The target is guanosine-3',5'-bis(diphosphate) 3'-pyrophosphohydrolase.

Target sequence: MPEPVFTALKPGPPRLEETAALAGHLHAGQVDKAGQPYIGHLVRVSRHLLRLFPDATPDERHAAWLHDAVEDTATTPEDLRALGYSETVIAIVRAVTKTDAAISYAERIDLMAREAPLGALRVKLADLSDNSDPARLATLPPERAASLGARYRAAIARLTEELAARG

Starting nanobody binder, numbered sequentially rather than by an antibody scheme: QVQLQESGGGLVQAGGSLRLSCAVSGIIFSLYNMYWYRQAPGKQRELVAIITPSGLTRYADSAKGRFTISRDNTKNTVYLQMDNLKPEDTAVYYCNAQRGKDRYWGQGTQVTVSS

Modelled complex:
């Protein structure tokens, strides 16, 4: 007997491949610091998350794809909620989204370490792993590459220390 | 000049249907994500549906199963078919075009669903 045709009407959360496709469309036309299509950064961050954290949760995996959507596109946390993303995904995205420019990068990393959910620390470490890639830094002027490299290493150290402390 | 012009709103009885249209000019329509939002009096504007250039669609929980977003790139137009309308669907409906940080809004069309 052929399988019955039915429409899946359940309003569940997006599948991971749908999130990846959505993120690519949200960032369409954007480039990274090296001038390459932004979607490549998202692919690499997603891969770093699983490399660093093989037990990454579905929410963390969704959040890695979406981690810059609120910061770098016109997408809002309310848009994400309406599209079916969990409050956990949204909380991670909000925690890794730059908000007020009144504090330094180092202060922002320290605030994240102290107050953000575990998944935000994991996603940010995956993001930093791509940003700190020597091949990517080498595409920048040497003074800029050195400055950013030092910034990223300090952030990685701070967040790694916090993850170890949490257990 | 980028222009988004919604049409097809109006008064309808609960259980009825409406089809909204949004004609777009001044951009390369086929490259843009297209959205429908709505705003009821005293409430924040909320996303109803998105359709991407490749045809991927997603719906807010409140709209799923009742609303269908579609696009016709030859007419530079996005549509929202709204079926089984409820009084809580009463709102101004806005179309929106987005690519990266660019976002353009229409003027909105009123939908009123009487009980």
């Amino acid at each position: 007997m052929p399988e019955p045709v039915f429409t899946a009407l359940k309003p569940g959360p997006p599948r991971l491949e749908e999130t990846a496709a959505l993120a690519g469309h949200l960032h369409a036309g954007q480039v990274d610091k090296a001038g390459q299509p932004y979607i490549g950064h998202l692919v690499r961050v997603s891969r770093h998350l699983l490399r660093l954290f093989p037990d990454a949760t579905p929410d963390e995996r969704h959040a890695a794809w979406l981690h810059d959507a609120v910061e770098d596109t016109a997408t809002t946390p309310e848009d994400l909620r309406a599209l079916g993303y969990s409050e956990t995904v949204i909380a991670i995205v909000r925690a890794v989204t730059k908000t007020d420019a009144a504090i330094s990068y180092a202060e922002r990393i320290d605030l994240m370490a102290r107050e953000a959910p575990l998944g935000a620390l994991r996603v940010k470490l995956a993001d930093l792993s791509d940003n700190s890639d020597p091949a990517r830094l080498a595409t920048l002027p040497p003074e800029r590459a050195a400055s950013l490299g030092a910034r990223y290493r300090a952030a990685i150290a701070r967040l790694t220390e916090e993850l170890a402390a949490r257990g | 000049q980028v222009q988004l012009q919604e049409s097809g709103g109006g008064l309808v009885q609960a259980g009825g249907s409406l089809r909204l249209s949004c004609a777009v000019s001044g951009i390369i329509f086929s490259l843009y994500n297209m959205y429908w939002y709505r705003q009821a009096p005293g409430k924040q504007r909320e996303l109803v549906a998105i359709i991407t250039p490749s045809g991927l669609t997603r719906y807010a929980d409140s709209a799923k199963g009742r609303f269908t977003i579609s696009r016709d790139n030859t007419k530079n137009t996005v549509y929202l078919q709204m079926d089984n309308l409820k009084p809580e669907d009463t709102a101004v409906y806005y179309c929106n075009a987005q690519r990266g940080k660019d976002r353009y809004w229409g003027q909105g069309t009123q939908v009123t669903v009487s009980s």

Every structure and outcome below reflects a computed view of the interface, not an experimental measurement.

## Variant 1

Pro53Ala + Ser54Asp, in the binder's CDR2, is predicted to be helpful and becomes the incumbent. Ala53 gives up proline's packing against target His25, while Asp54 keeps the hydrogen bond that serine makes to that residue. Binder Leu56 gains contact with the same histidine, and binder Arg58 loses its salt bridge to target Glu18. A carboxylate may suit the histidine better, or removing proline may relax the loop; the effects are not separated.

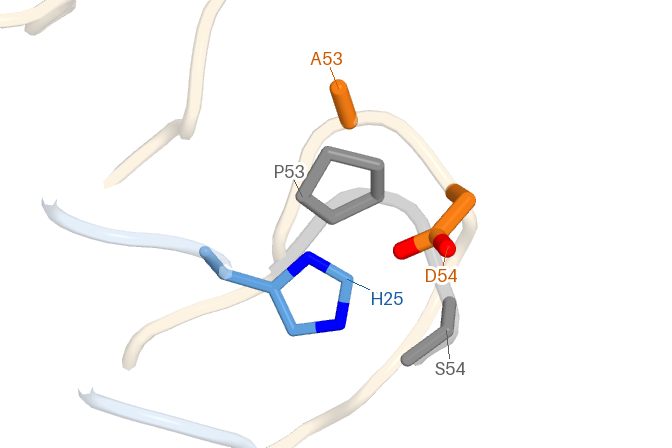
Pro53Ala + Ser54Asp beside target His25, with old side chains gray, new ones orange and target residues blue. These views use one predicted model apiece and draw its polar contacts as dashes; the text follows the consensus of the predictions, so the two can differ.

## Variant 2

Arg58Phe + Gln98Arg is predicted to be very helpful, and both replacements are carried forward. In CDR2, Phe58 gives up arginine's hydrogen bond to the backbone of target Glu18 but rests against that residue and target Leu22, a partly nonpolar helical surface that plausibly suits a ring. In CDR3, Arg98 keeps glutamine's contact with target Ala74, adding a hydrogen bond to its backbone and a salt bridge to target Asp79. Binder Asp61 also engages target Pro11 and Gly12. Either replacement could account for the gain.

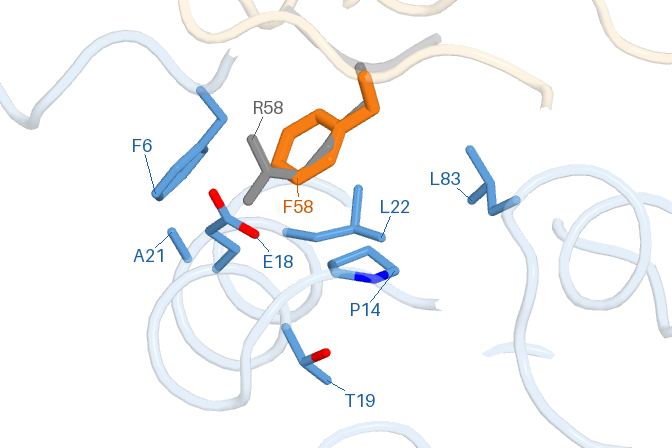
Arg58Phe among target Pro14, Glu18, Leu22 and Leu83.

## Variant 3

The CDR2 pair Leu56Tyr + Thr57Met is predicted to be harmful, so the incumbent stands. Tyr56 lies against target Glu3, Ala21 and His25, which leucine only grazes, and Met57 remains as peripheral as threonine. Binder Lys64 loses its hydrogen bond to the backbone of target Lys10, so the added bulk may disturb the fit elsewhere.

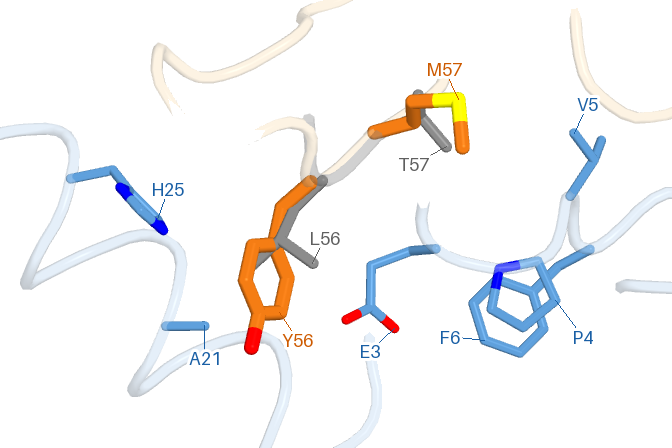
Leu56Tyr + Thr57Met near target Glu3, Val5, Ala21 and His25.

## Variant 4

Tyr59Arg + Arg99Tyr is predicted to be harmless but offers no advantage and is not kept. Binder position 59 stays marginal, while Tyr99 settles against target Ala28 and Gly29, which arginine hardly reaches. Hydrogen bonds appear elsewhere, but binder Arg98 loses its bond to target Ala74 and its salt bridge to target Asp79. Gains and losses may cancel.

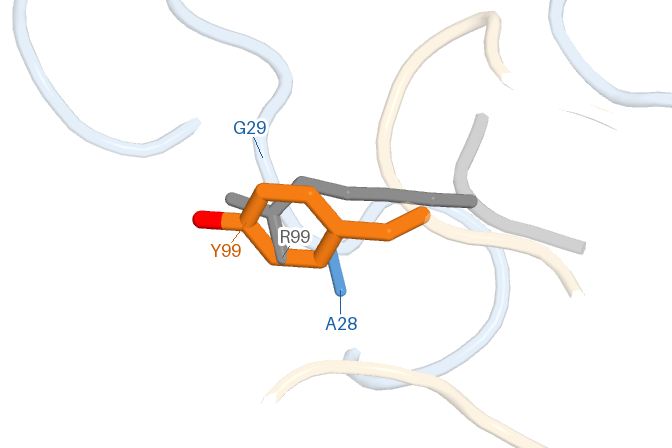
Arg99Tyr beside target Ala28 and Gly29.

## Variant 5

Leu56Phe + Gly100Arg is predicted to be strongly harmful and is discarded. Phe56 makes firmer contact with target His25, but binder Asn33 loses its hydrogen bond there and binder Asp54 its packing. In CDR3, glycine's backbone hydrogen bond with target Ala74 disappears, leaving Arg100 only skimming the target's loops. Disruption at either site could explain the decline.

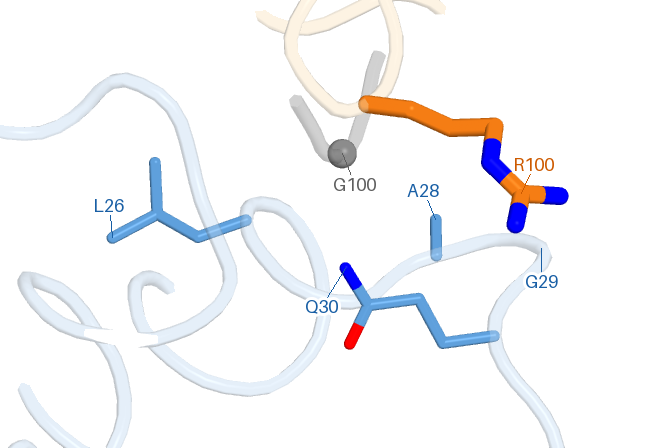
Gly100Arg near target Leu26, Ala28, Gly29 and Gln30.

## Variant 6

Asn33Ser + Thr52Lys is predicted to be severely harmful, leaving the incumbent in place. In the incumbent, Asn33 of CDR1 bonds to the backbone of target His25, and Thr52 sits against the same residue. The variant cannot be placed reliably on the target, so its contacts are unknown. Serine may be too short for the bond, or lysine too long for the space.

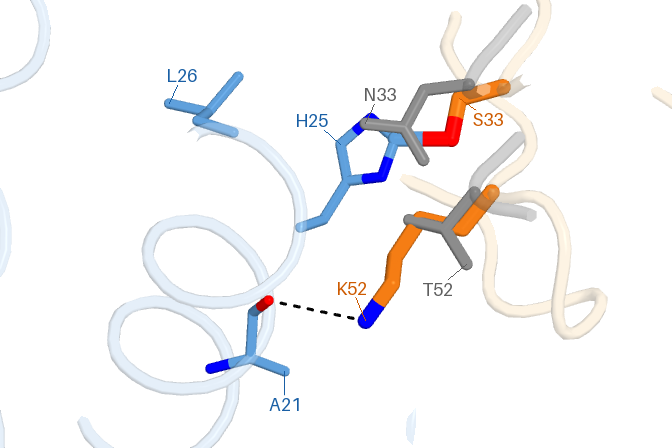
Asn33Ser + Thr52Lys with target Ala21, His25 and Leu26.

## Variant 7

Together, Thr52His + Phe58Met are predicted to be very harmful, and neither is retained. His52 still contacts target His25. Met58 keeps target Leu22 and reaches target Pro14 and Leu83, but leaves target Glu18. The contacts do not readily explain so large a decline; crowding at position 52 and loss of the rigid ring at 58 are both possible.

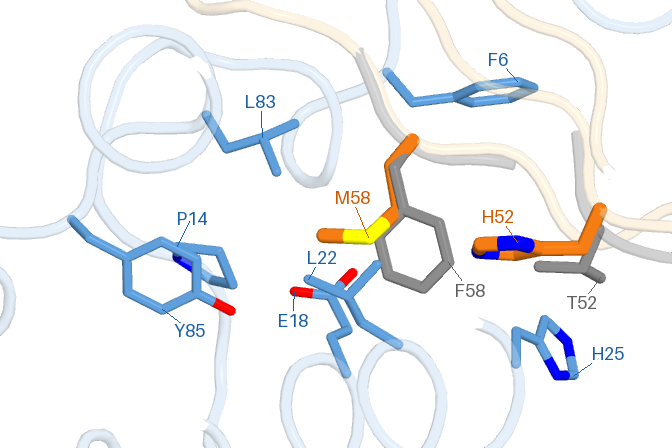
Thr52His + Phe58Met among target Pro14, Glu18, Leu22, His25 and Leu83.

## Variant 8

Ala53Thr + Arg103Gln is predicted to be helpful and gives the new incumbent. Thr53, like alanine, only brushes target His25, and Gln103, like arginine, leans on target Ala74. Binder Phe58 gains contact with target Pro14, while binder Arg98 loses its hydrogen bond to target Ala74. The replaced residues' own contacts do not explain the benefit, which may come from a small shift in seating.

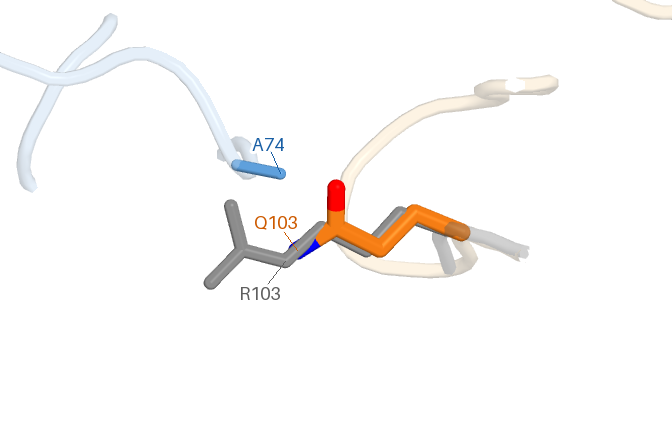
Arg103Gln beside target Ala74.

## Variant 9

Asp54Gly + Phe58Ile, predicted to be harmful, is not adopted. Gly54 has no side chain to bond with target His25, although binder Thr53 now does so. Ile58 keeps target Pro14 and Leu22 but exchanges target Glu18 for Leu83. Methionine shows the same pattern, suggesting that an aliphatic chain substitutes imperfectly for the ring, though neither is tested alone.

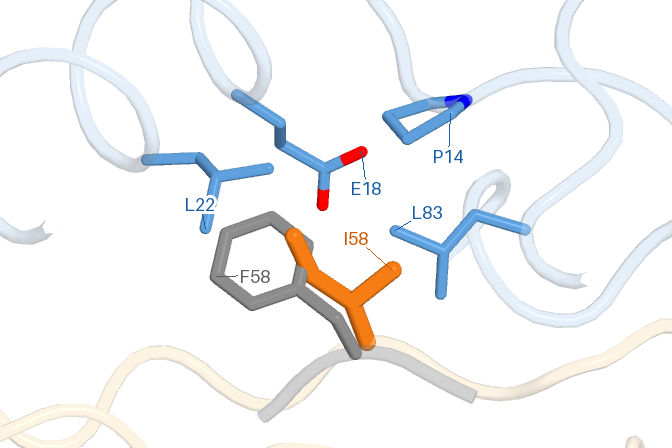
Phe58Ile among target Pro14, Glu18, Leu22 and Leu83.

## Variant 10

Tyr59Trp + Arg98Leu is predicted to be harmful, and the incumbent remains. Trp59 is as loosely associated with target Ala82 and Leu83 as tyrosine is. Leu98 preserves contact with target Ala74 but cannot form the salt bridge to target Asp79. A nonpolar group near that carboxylate may be unfavorable, although a cost from tryptophan cannot be excluded.

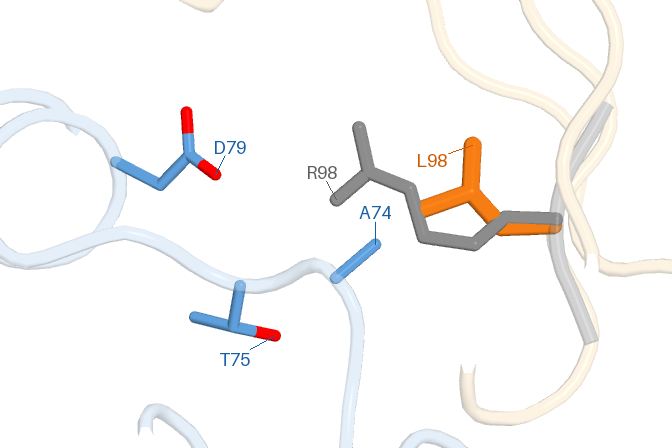
Arg98Leu near target Ala74, Thr75 and Asp79.

## Variant 11

Tyr59Thr + Gly100Arg is predicted to be harmless, roughly matching the incumbent without displacing it. Thr59 stays at the margin. Arg100 here preserves the backbone hydrogen bond with target Ala74, contacts target His27 and bonds to target Gln30. The contrast with variant 5 suggests that keeping the backbone bond matters more than keeping glycine itself.

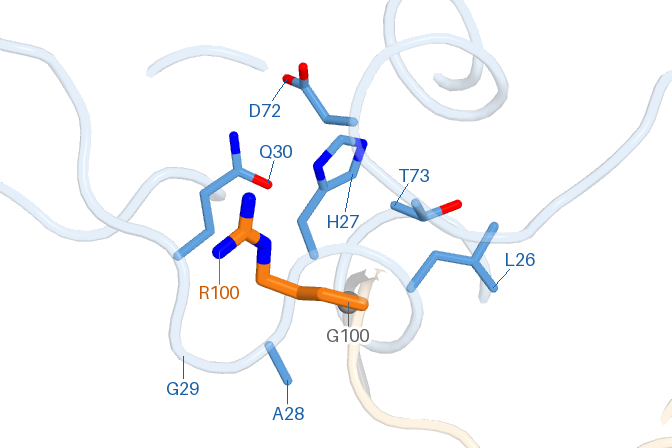
Gly100Arg beside target His27, Gln30, Asp72 and Thr73.

## Variant 12

Arg98Trp + Lys101Tyr is predicted to be highly harmful and is dropped. Trp98 lies on target Thr73 and Ala74 without a salt bridge. Lys101 bonds to the backbone of target Glu71 and runs along target Asp72 and Thr73, whereas Tyr101 meets target Gln30 instead. Binder Gly100 switches its backbone partner from target Ala74 to Ala28, so the bulky rings appear to reposition CDR3.

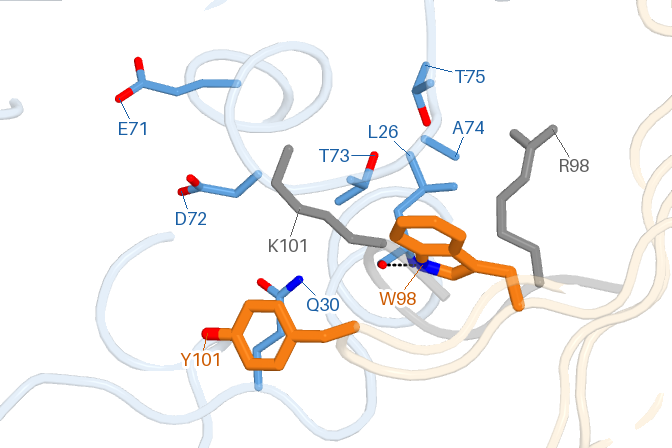
Arg98Trp + Lys101Tyr with target Gln30 and Glu71 through Thr75.

## Variant 13

Asp54Arg + Gly100Thr is predicted to be strongly harmful, so the incumbent is unchanged. Arg54 still touches target His25 but lacks aspartate's hydrogen bond. Thr100 contacts target Gln30 and loses the backbone bond with target Ala74, perhaps because its branched side chain restricts the loop. Either loss may contribute.

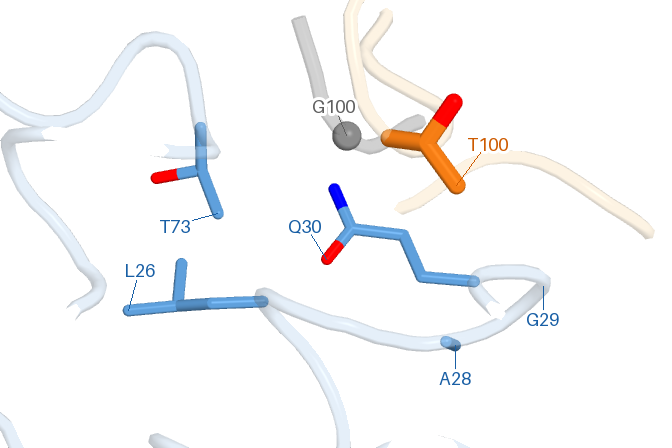
Gly100Thr near target Leu26, Ala28, Gln30 and Thr73.

## Variant 14

The pair Asp54Asn + Leu56Tyr is predicted to be harmful and is set aside. Asn54 retains both the hydrogen bond and the packing with target His25. Tyr56 presses more closely than leucine on target Ala21, while binder Phe58 loses target Pro14. Tyr56 also appears in variant 3, making its bulk a plausible cause, but losing aspartate's charge could matter too.

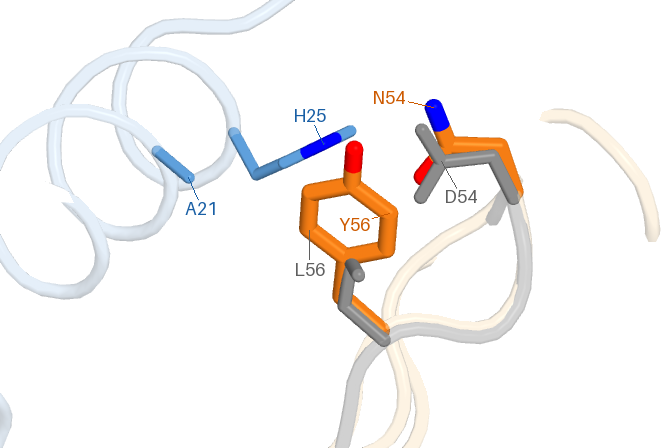
Asp54Asn + Leu56Tyr beside target Ala21 and His25.

## Variant 15

Thr53Ser + Arg98Gln is predicted to be harmless but brings no gain and is not carried forward. Ser53, like threonine, scarcely meets target His25. Gln98 stays against target Ala74 without the salt bridge to target Asp79. That bridge therefore seems dispensable here, which points indirectly to Phe58 in the gain of variant 2 without isolating it.

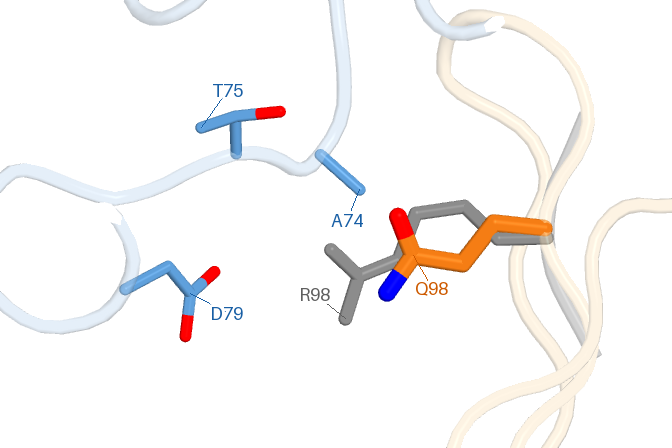
Arg98Gln near target Ala74, Thr75 and Asp79.

## Final design and target preferences

The best design is variant 8, predicted to be far better than the start, with a confidently modelled interface. Its net replacements are Pro53Thr + Ser54Asp + Arg58Phe + Gln98Arg + Arg103Gln.

Final sequence: QVQLQESGGGLVQAGGSLRLSCAVSGIIFSLYNMYWYRQAPGKQRELVAIITTDGLTFYADSAKGRFTISRDNTKNTVYLQMDNLKPEDTAVYYCNARRGKDQYWGQGTQVTVSS

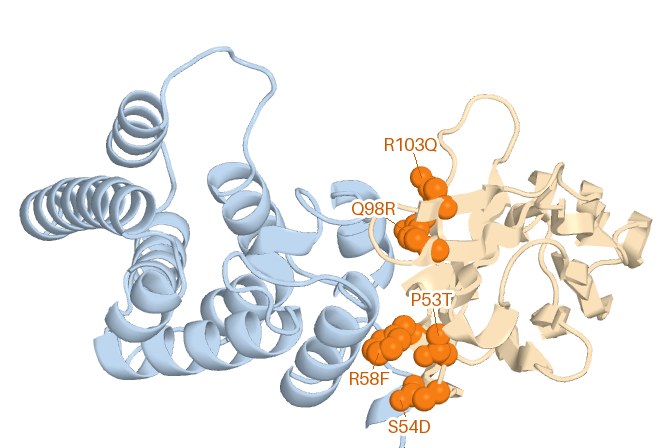
The final complex, with the target pale blue, the binder pale orange and side chains that differ from the start as orange spheres.

Because all replacements come in pairs, preferences at single positions are inferences. Around target His25, the predictions favor compact polar binder residues: Asn33, Thr52 and Asp54. Against target Pro14, Glu18 and Leu22, they favor phenylalanine at binder position 58 over arginine or an aliphatic chain.

Along target Glu71 to Ala74, they favor a CDR3 that keeps the long, charged Lys101 and the backbone bond from position 100, whether through glycine or, in one setting, arginine. Binder position 98 does best with a polar chain, arginine or glutamine. The binder framework also contributes, though it is never varied: Tyr37 bonds to target Asp79, Leu47 and Ile50 cover target Leu83, and Asp61 and Lys64 bond to the target backbone around Gly12.

The predictions disfavor designs with large residues at binder position 52, aromatic rings at 56, nonpolar residues at 98, or a broken backbone bond between position 100 and target Ala74. Overall, they favor preserving the fit at target His25 and Ala74 over adding bulk around it.